Student: The target is a ParE-like toxin domain protein from a type II toxin-antitoxin system of Bacillales. Its site is an acidic surface of loops, strands and a little helix, and the binder is a nanobody.

Target: MSKDLLPYQLSKRAGKRLKKIRNSDQPLYQKMNEVITSIRIDPDIGEAKKGDLKGYSCVDVHHRGTNYEICYTVEENEEGELVLVVLLGPRENFYPELKRYLGL

Starting nanobody: EVQLVESGGGLVQPGRSLTLSCAASGFTISNRVMGWYRQAPGKQRELVAAIRLRRTYYADSVKGRFTISRDNAKNSIYLQMNSLRPEDTALYYCAKLPSGNSRVFDNLKADYWGQGTQVTVSS

This is the structural model for those sequences.
């Protein structure tokens, strides 16, 4: 693994979903974590969102015929940049849910 | 107190190389976006190169000729400038760029600036 990884955090909802995925679909859980690691190596790999979602980026994850999204933002604290994974889940209804979760 | 101190500028002939250095104090450069800007007389300040972790970014005018690098242990960044041209003549500034998940060139404001080091390329 590269030693140049940004630290990260999961939102409460993203964490709960990732735990559910771990329990029901271990291969997807592993793929989700690999994508999160890729984001931590290079936060620019995501598609930067526009409009109401400006400041957020998303990465598509394809798994067994279903498309999933991982949405994140990059924050900065006194120790530098940090990746915050805001929401992850199936692409269907993902963006309306994301907007509701962010209070948009 | 944040400081960015540039060094390594000078007068060189076209086609020659220079290395600029920037030492940061008051914050660590690890996990932050750092970059080099330049301002030629009568022109707007422009972002020349930036670095974020292992990813580097360059203005089209310097791509292939300039290389940005970082040494976290020395809390420093560098700009290797090869094949210098008269139009590279400018005051070069070290900068800490804002954080965010947009592409680096989409967020071209700097949080901190150095005082600059002059690079002059002439016959």
């Amino acid at each position: 693994m590269s030693k140049d990884l940004l630290p990260y955090q999961l939102s409460k909802r993203a964490g709960k979903r990732l735990k559910k995925i771990r329990n029901s679909d271990q291969p997807l859980y592993q793929k989700m974590n690999e994508v999160i690691t890729s984001i931590r190596i290079d936060p620019d790999i995501g598609e930067a969102k526009k409009g109401d979602l400006k400041g957020y980026s998303c990465v598509d994850v394809h798994h067994r015929g279903t498309n999933y999204e991982i949405c994140y933002t990059v924050e900065e604290n006194e120790e530098g940049e940090l990746v915050l994974v805001v929401l992850l889940g199936p692409r269907e209804n993902f963006y309306p849910e994301l907007k509701r979760y962010l209070g948009l | 107190e944040v400081q960015l101190v540039e060094s390594g500028g000078g007068l060189v002939q076209p086609g020659r190389s220079l290395t600029l250095s920037c030492a940061a104090s008051g914050f660590t450069i690890s996990n932050r976006v750092m970059g080099w800007y330049r301002q030629a007389p009568g022109k707007q300040r422009e972002l020349v190169a930036a670095i974020r972790l292992r990813r580097t970014y360059y203005a089209d005018s310097v791509k292939g000729r300039f290389t940005i690098s970082r040494d976290n242990a020395k809390n420093s960044i560098y700009l290797q400038m090869n094949s210098l041209r008269p139009e590279d003549t400018a005051l070069y500034y070290c900068a800490k760029l804002p954080s965010g998940n947009s592409r680096v060139f989409d967020n071209l404001k700097a949080d901190y600036w150095g005082q600059g080091t002059q690079v002059t390329v002439s016959s």

Tutor: Every effect here comes from a computed assessment of a predicted structure, so nothing is measured. Numbering is sequential along each chain, not an antibody scheme. Each variant is built on and compared with the template, the best design so far.

Student: I'm worried S99R/S102K might wreck binding. Should I be?

Tutor: Yes, binding is predicted to worsen greatly. In CDR3, Ser99 hydrogen-bonds to target Glu76 and Glu81, while Ser102 only grazes target Asp44. The variant has no reliable pose. Arginine may be too bulky despite its suitable charge, but either substitution could be responsible.

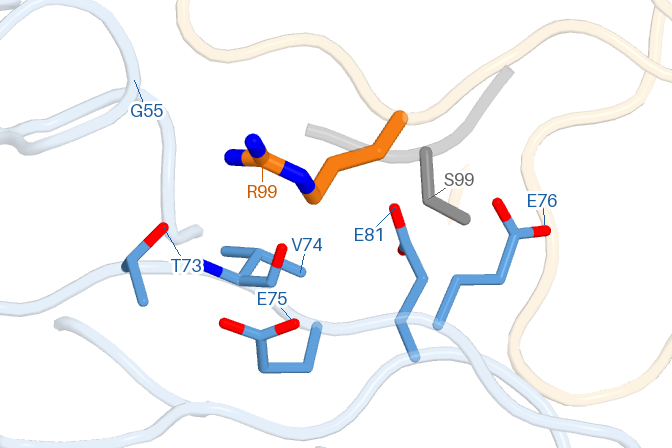
S99R, with the old side chain gray, the new one orange, and target residues including Glu76 and Glu81 blue. Each close-up shows one of several predicted models, with close polar atoms joined by dashes; the text goes by what most predictions agree on, which may be fewer bonds.

Student: Rate L53F/Y57K as positive, negative or null for affinity.

Tutor: Negative, the prediction says. In CDR2, Leu53 rests against target Asp4, Leu6 and Ile41, and Tyr57 hydrogen-bonds to target Asp44. The new contacts are uncertain, but phenylalanine may crowd its neighbors, and lysine may not replace that bond.

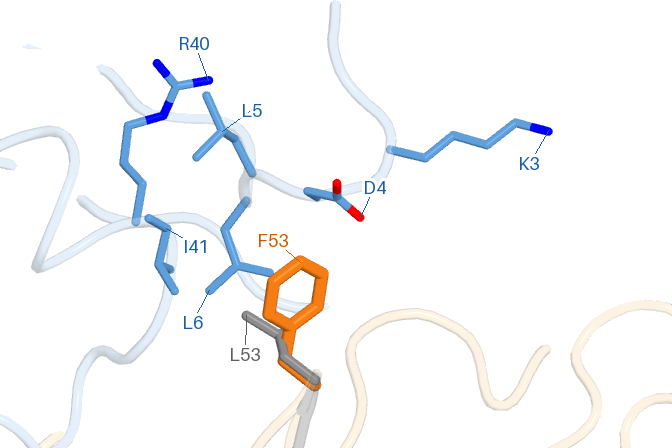
L53F beside target Asp4, Leu6 and Ile41.

Student: Will the target be bound less tightly after R52P?

Tutor: Yes, far less tightly, as modelled. Arg52 in CDR2 lies against target Pro43 and forms salt bridges with Asp44 and Glu81. Proline removes the charge and could distort the backbone, and no dependable pose emerges.

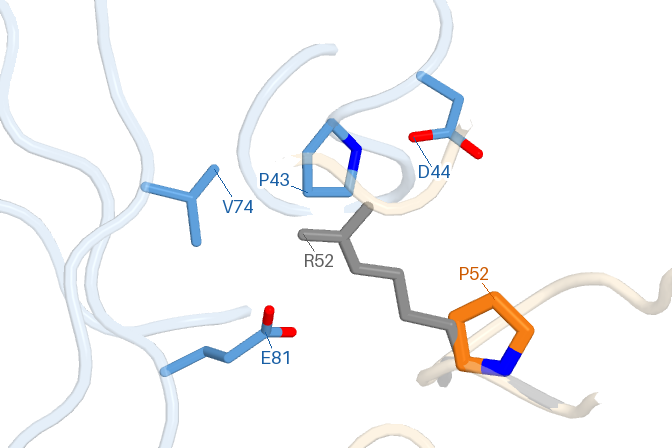
R52P laid onto the template's pose, near target Pro43, Asp44 and Glu81.

Student: Should I worry about L53F/Y57R?

Tutor: Yes, weaker binding is expected, and the placement is uncertain. Arginine at binder position 57 could in principle pair with target Asp44, yet this combination loses too. Both variants with Phe53 also remove Tyr57, so the causes remain entangled.

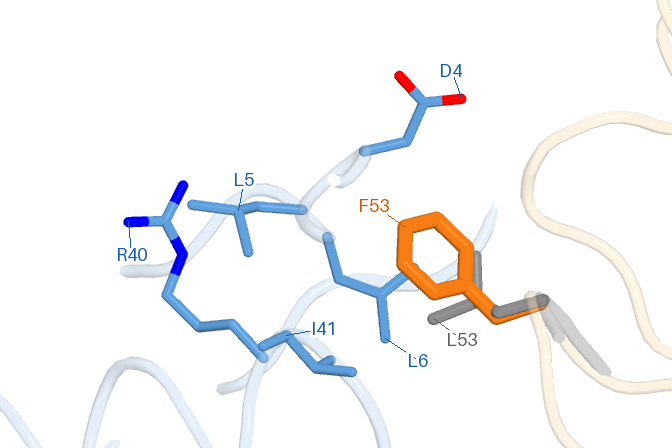
L53F with target Asp4, Leu6, Arg40 and Ile41.

Student: How would you rate V33H?

Tutor: Strongly negative for predicted affinity. Val33 in CDR1 only brushes target Glu81, so its contacts don't explain this. The variant cannot be placed reliably; perhaps histidine disturbs neighboring binder loops.

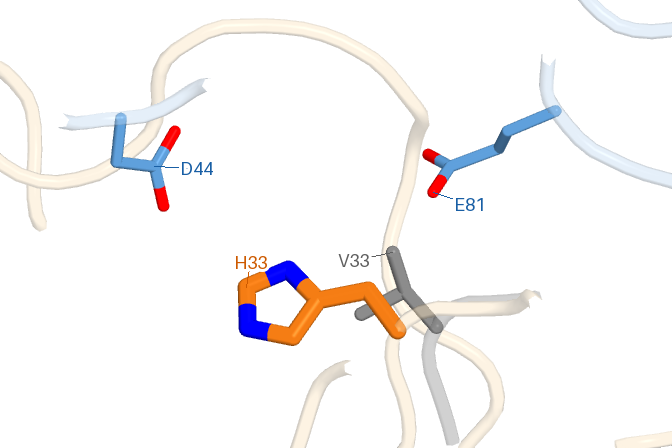
V33H near target Asp44 and Glu81.

Student: Does N101V loosen the hold?

Tutor: No, it is predicted to tighten it. Asn101 in CDR3 hydrogen-bonds to target Ser57 and the backbone of Gly55 and Tyr72. Valine gives up those bonds and nestles against target Gly55 to Ser57 and Tyr72 to Val74. This patch seems to favor compact nonpolar packing. The variant becomes the template.

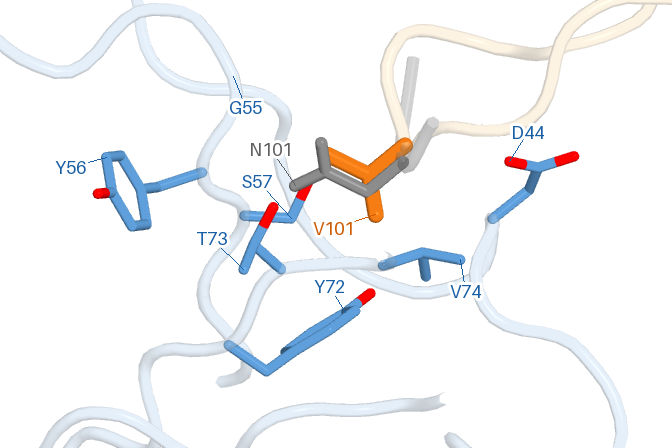
N101V with target Gly55 to Ser57 and Tyr72 to Val74.

Student: Could N31H/R54N wreck binding?

Tutor: No, it is expected to enhance it. In CDR1, His31 keeps asparagine's contact with target Leu6 and backbone bond to Glu81, adding hydrogen bonds to Asp4 and the Leu5 backbone. In CDR2, Asn54 trades arginine's salt bridge with target Asp4 for backbone bonds to Asp4 and Ile41, plus contact with Lys3. These gains may outweigh Leu53 losing touch with target Ile41. Both substitutions enter the template.

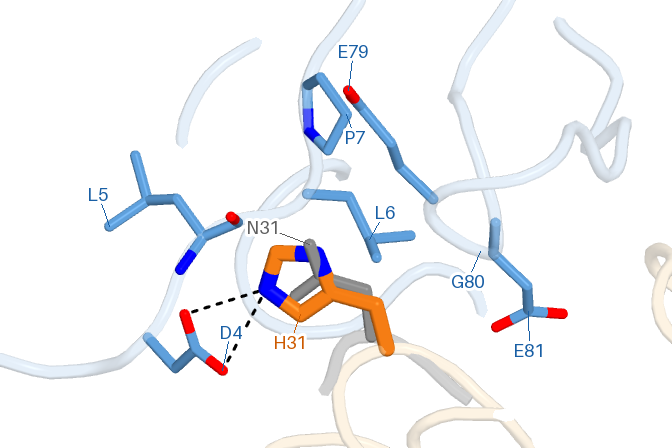
N31H among target Asp4, Leu5, Leu6 and Glu81.

Student: Is L53V/S102A positive, negative or null?

Tutor: Positive for computed affinity, so both carry forward. Val53 keeps leucine's contacts with target Asp4 and Leu6 but drops Pro43. Ala102 skims target Asp44, where serine has no consistent contact. Binder Asn54 now leans on target Asp4, while binder Gly100 loses its backbone bond to target Glu81. These shifts don't clearly explain the gain.

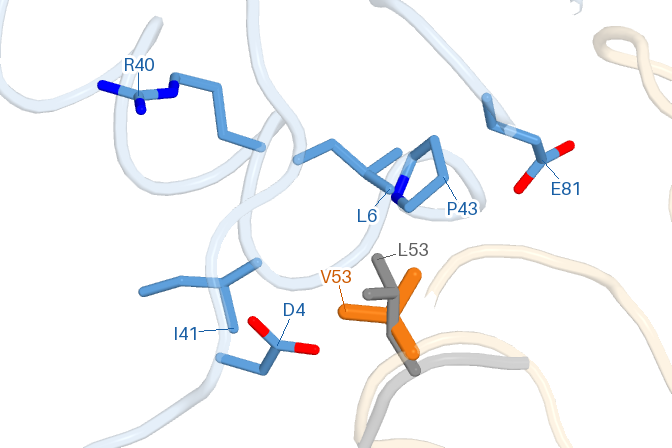
L53V beside target Asp4, Leu6 and Pro43.

Student: Is the target held less tightly with S99K?

Tutor: Yes, much less tightly in the prediction. Lysine forms a salt bridge with target Glu75 but loses serine's hydrogen bonds to Glu76 and Glu81, although binder Gly100 regains its bond. A short hydroxyl group apparently fits where a long cation overshoots.

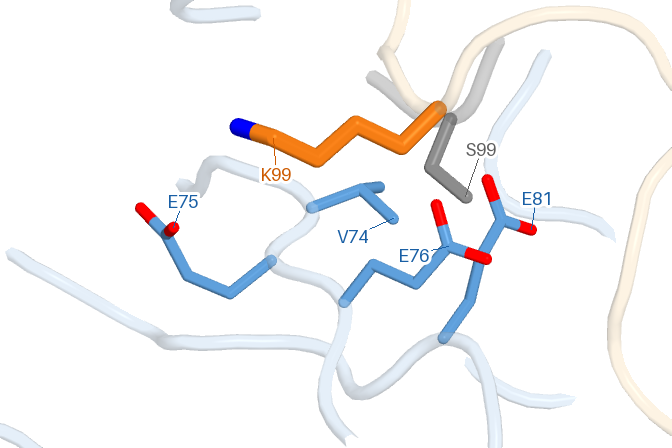
S99K near target Glu75, Glu76 and Glu81.

Student: I'm uneasy about H31Y/R32N. Should I be?

Tutor: Yes, predicted binding falls sharply, with no trustworthy pose. Arg32 in CDR1 pairs with target Glu76 and bonds to the backbone of Asn77 and Glu78. Asparagine lacks that reach and charge, and tyrosine may lose histidine's bond to target Asp4.

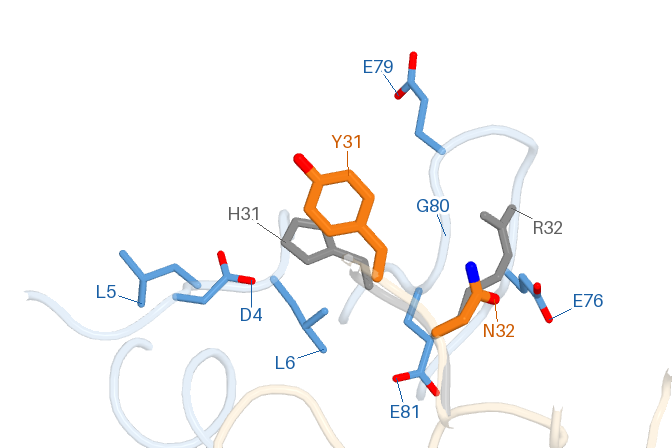
H31Y/R32N laid onto the template's pose, near target Asp4, Leu6 and Glu76.

Student: What rating does N54S get?

Tutor: Strongly negative, as modelled. Serine hardly reaches target Ile41, and asparagine's backbone bonds and packing against target Lys3 and Asp4 vanish. Serine is probably too short, and contacts gained by binder His31 and Gly100 don't compensate.

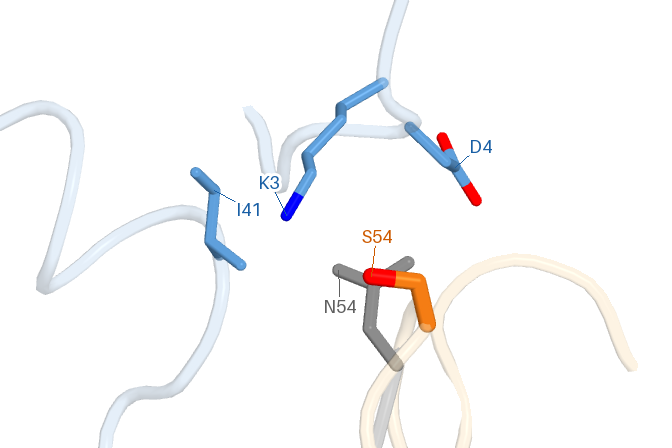
N54S with target Lys3, Asp4 and Ile41.

Student: Will binding be weaker after N54R/V101G?

Tutor: Yes, it is predicted to be far weaker, and the pose is unresolved. Arginine replaces the asparagine that grips target backbone, while glycine removes valine's packing surface and may loosen CDR3. Either could matter.

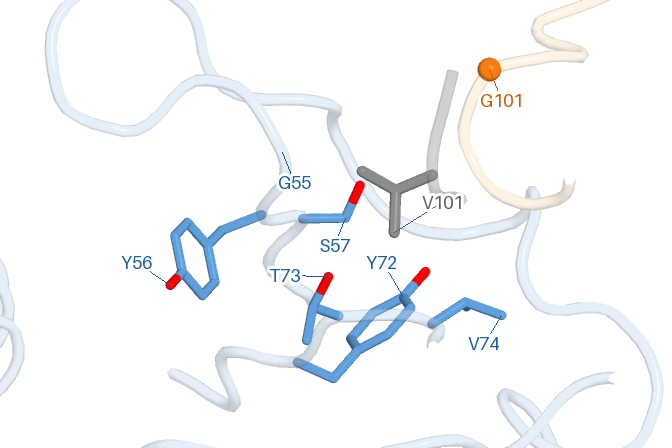
V101G laid onto the template's pose, near target Tyr56, Tyr72 and Val74.

Student: Is R52K/K96Q cause for concern?

Tutor: Yes, expected binding drops steeply, without a credible pose. Glutamine cannot keep the salt bridge from CDR3's Lys96 to target Glu76, and lysine may not reproduce Arg52's bridges to target Asp44 and Glu81.

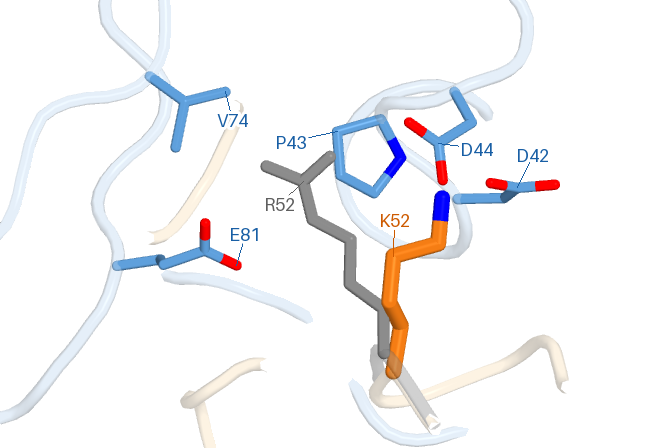
R52K laid onto the template's pose, near target Asp44 and Glu81.

Student: Rate R52K alone.

Tutor: Strongly negative in the prediction, again with no settled pose. So charge alone is not enough. Arginine's broad guanidinium group probably spans target Asp44 and Glu81 as lysine's single amine cannot.

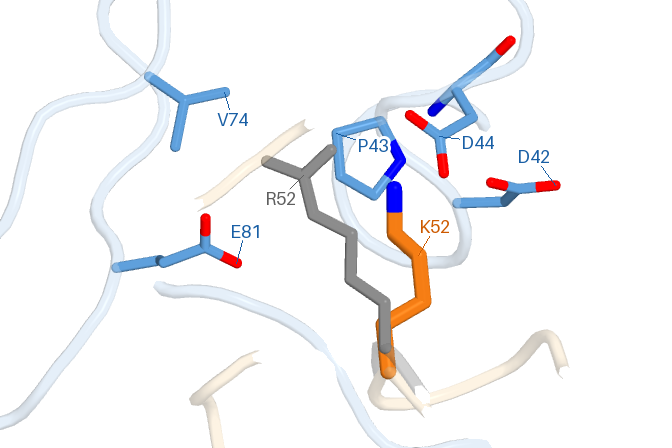
R52K overlaid on the template's pose, with target Pro43, Asp44 and Glu81.

Student: Does the reversion H31N weaken the grip?

Tutor: Yes, modelled binding is weaker. Asparagine retains the contact with target Leu6 and the backbone bond to Glu81, but loses the hydrogen bond to Asp4. This suggests His31 helps in its own right through that bond.

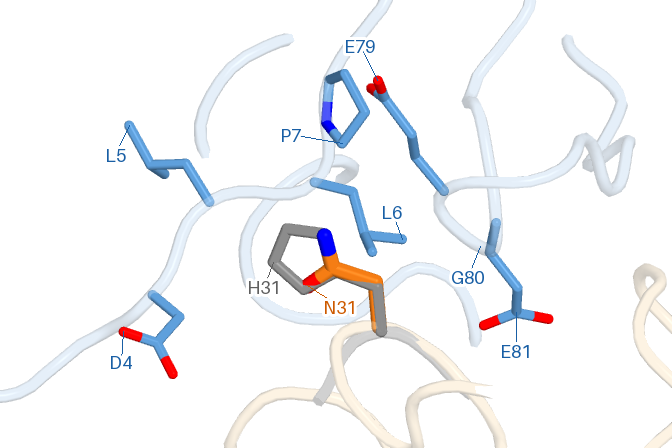
H31N among target Asp4, Leu6 and Glu81.

Student: Might Y57K by itself hurt?

Tutor: Yes, binding is predicted to worsen. Tyrosine's hydrogen bond to target Asp44 disappears and lysine finds no lasting partner, though binder His31 gains contact with target Pro7. A nearby acid doesn't guarantee a salt bridge.

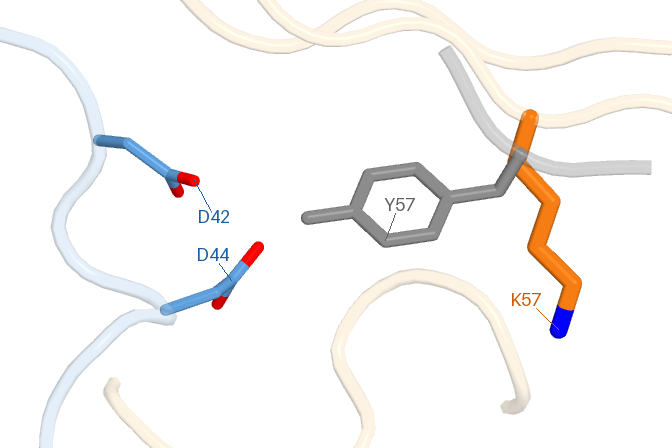
Y57K near target Asp42 and Asp44.

Student: Positive, negative or null for R32K/R103G?

Tutor: Very negative for predicted affinity, with no reliable placement. Arg103 in CDR3 hydrogen-bonds to the backbone of target Asp44 and Gly46, and glycine has no side chain to do so. Lysine may also fail to sustain Arg32's network around target Glu76. Their shares can't be separated.

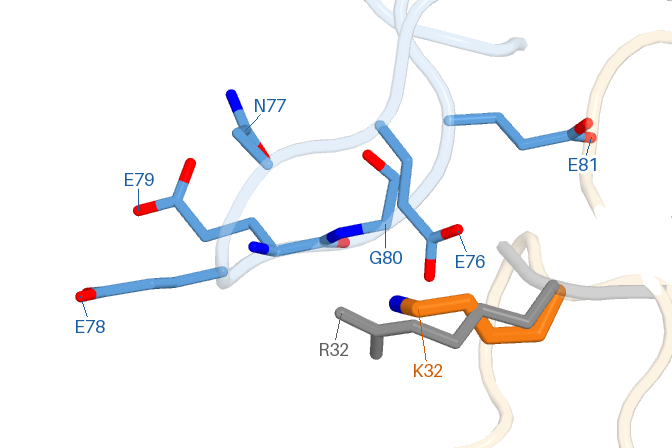
R32K laid onto the template's pose, near target Glu76, Asn77 and Glu78.

Student: Will the target be bound less tightly after R55N/V101T?

Tutor: Yes, far less tightly, as computed. In CDR2, Asn55 replaces arginine's salt bridge to target Asp42 with a hydrogen bond and packing. Thr101 keeps valine's contacts and adds hydrogen bonds to target Gly55 and Ser57. The lost charge, the cost of burying a hydroxyl, or both may be responsible.

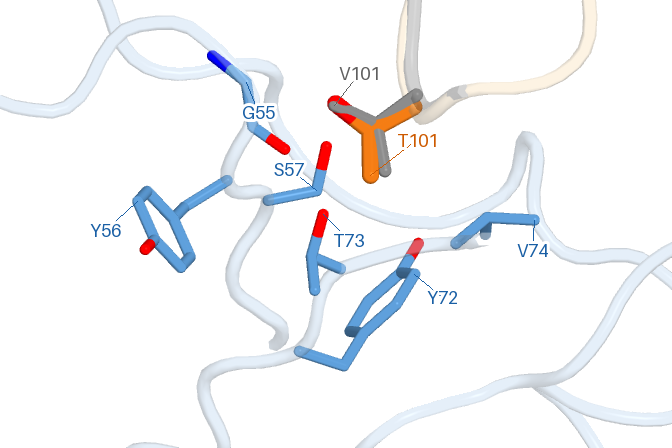
V101T with target Gly55, Ser57 and Val74.

Student: Which design is best overall?

Tutor: The one carrying N31H/L53V/R54N/N101V/S102A. It is predicted to bind far better than the start, with a confidently modelled interface.

Final nanobody: EVQLVESGGGLVQPGRSLTLSCAASGFTISHRVMGWYRQAPGKQRELVAAIRVNRTYYADSVKGRFTISRDNAKNSIYLQMNSLRPEDTALYYCAKLPSGVARVFDNLKADYWGQGTQVTVSS

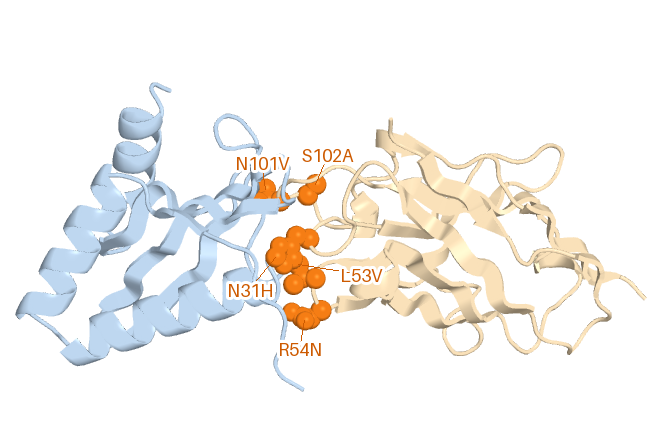
The final complex, with the target pale blue, the binder pale orange, and side chains that differ from the start as orange spheres.

Student: What does this target want from a binder?

Tutor: The predictions favor precisely placed partners for its acids. Binder Arg52, between target Asp44 and Glu81, is the clearest case. The binder's Arg32, Arg55, Lys96 and Arg103 also look worth keeping, though that evidence comes from paired substitutions.

They also favor hydrogen bonders of suitable length: His31 for target Asp4, Asn54 for target backbone, Tyr57 for target Asp44, and Ser99 for target Glu76 and Glu81. Compact valine suits binder position 101, and apparently 33 and 53. They disfavor shortening Asn54, replacing Arg52 even with lysine, and swapping a fitted hydroxyl at 57 or 99 for a long cation just because the surface is acidic.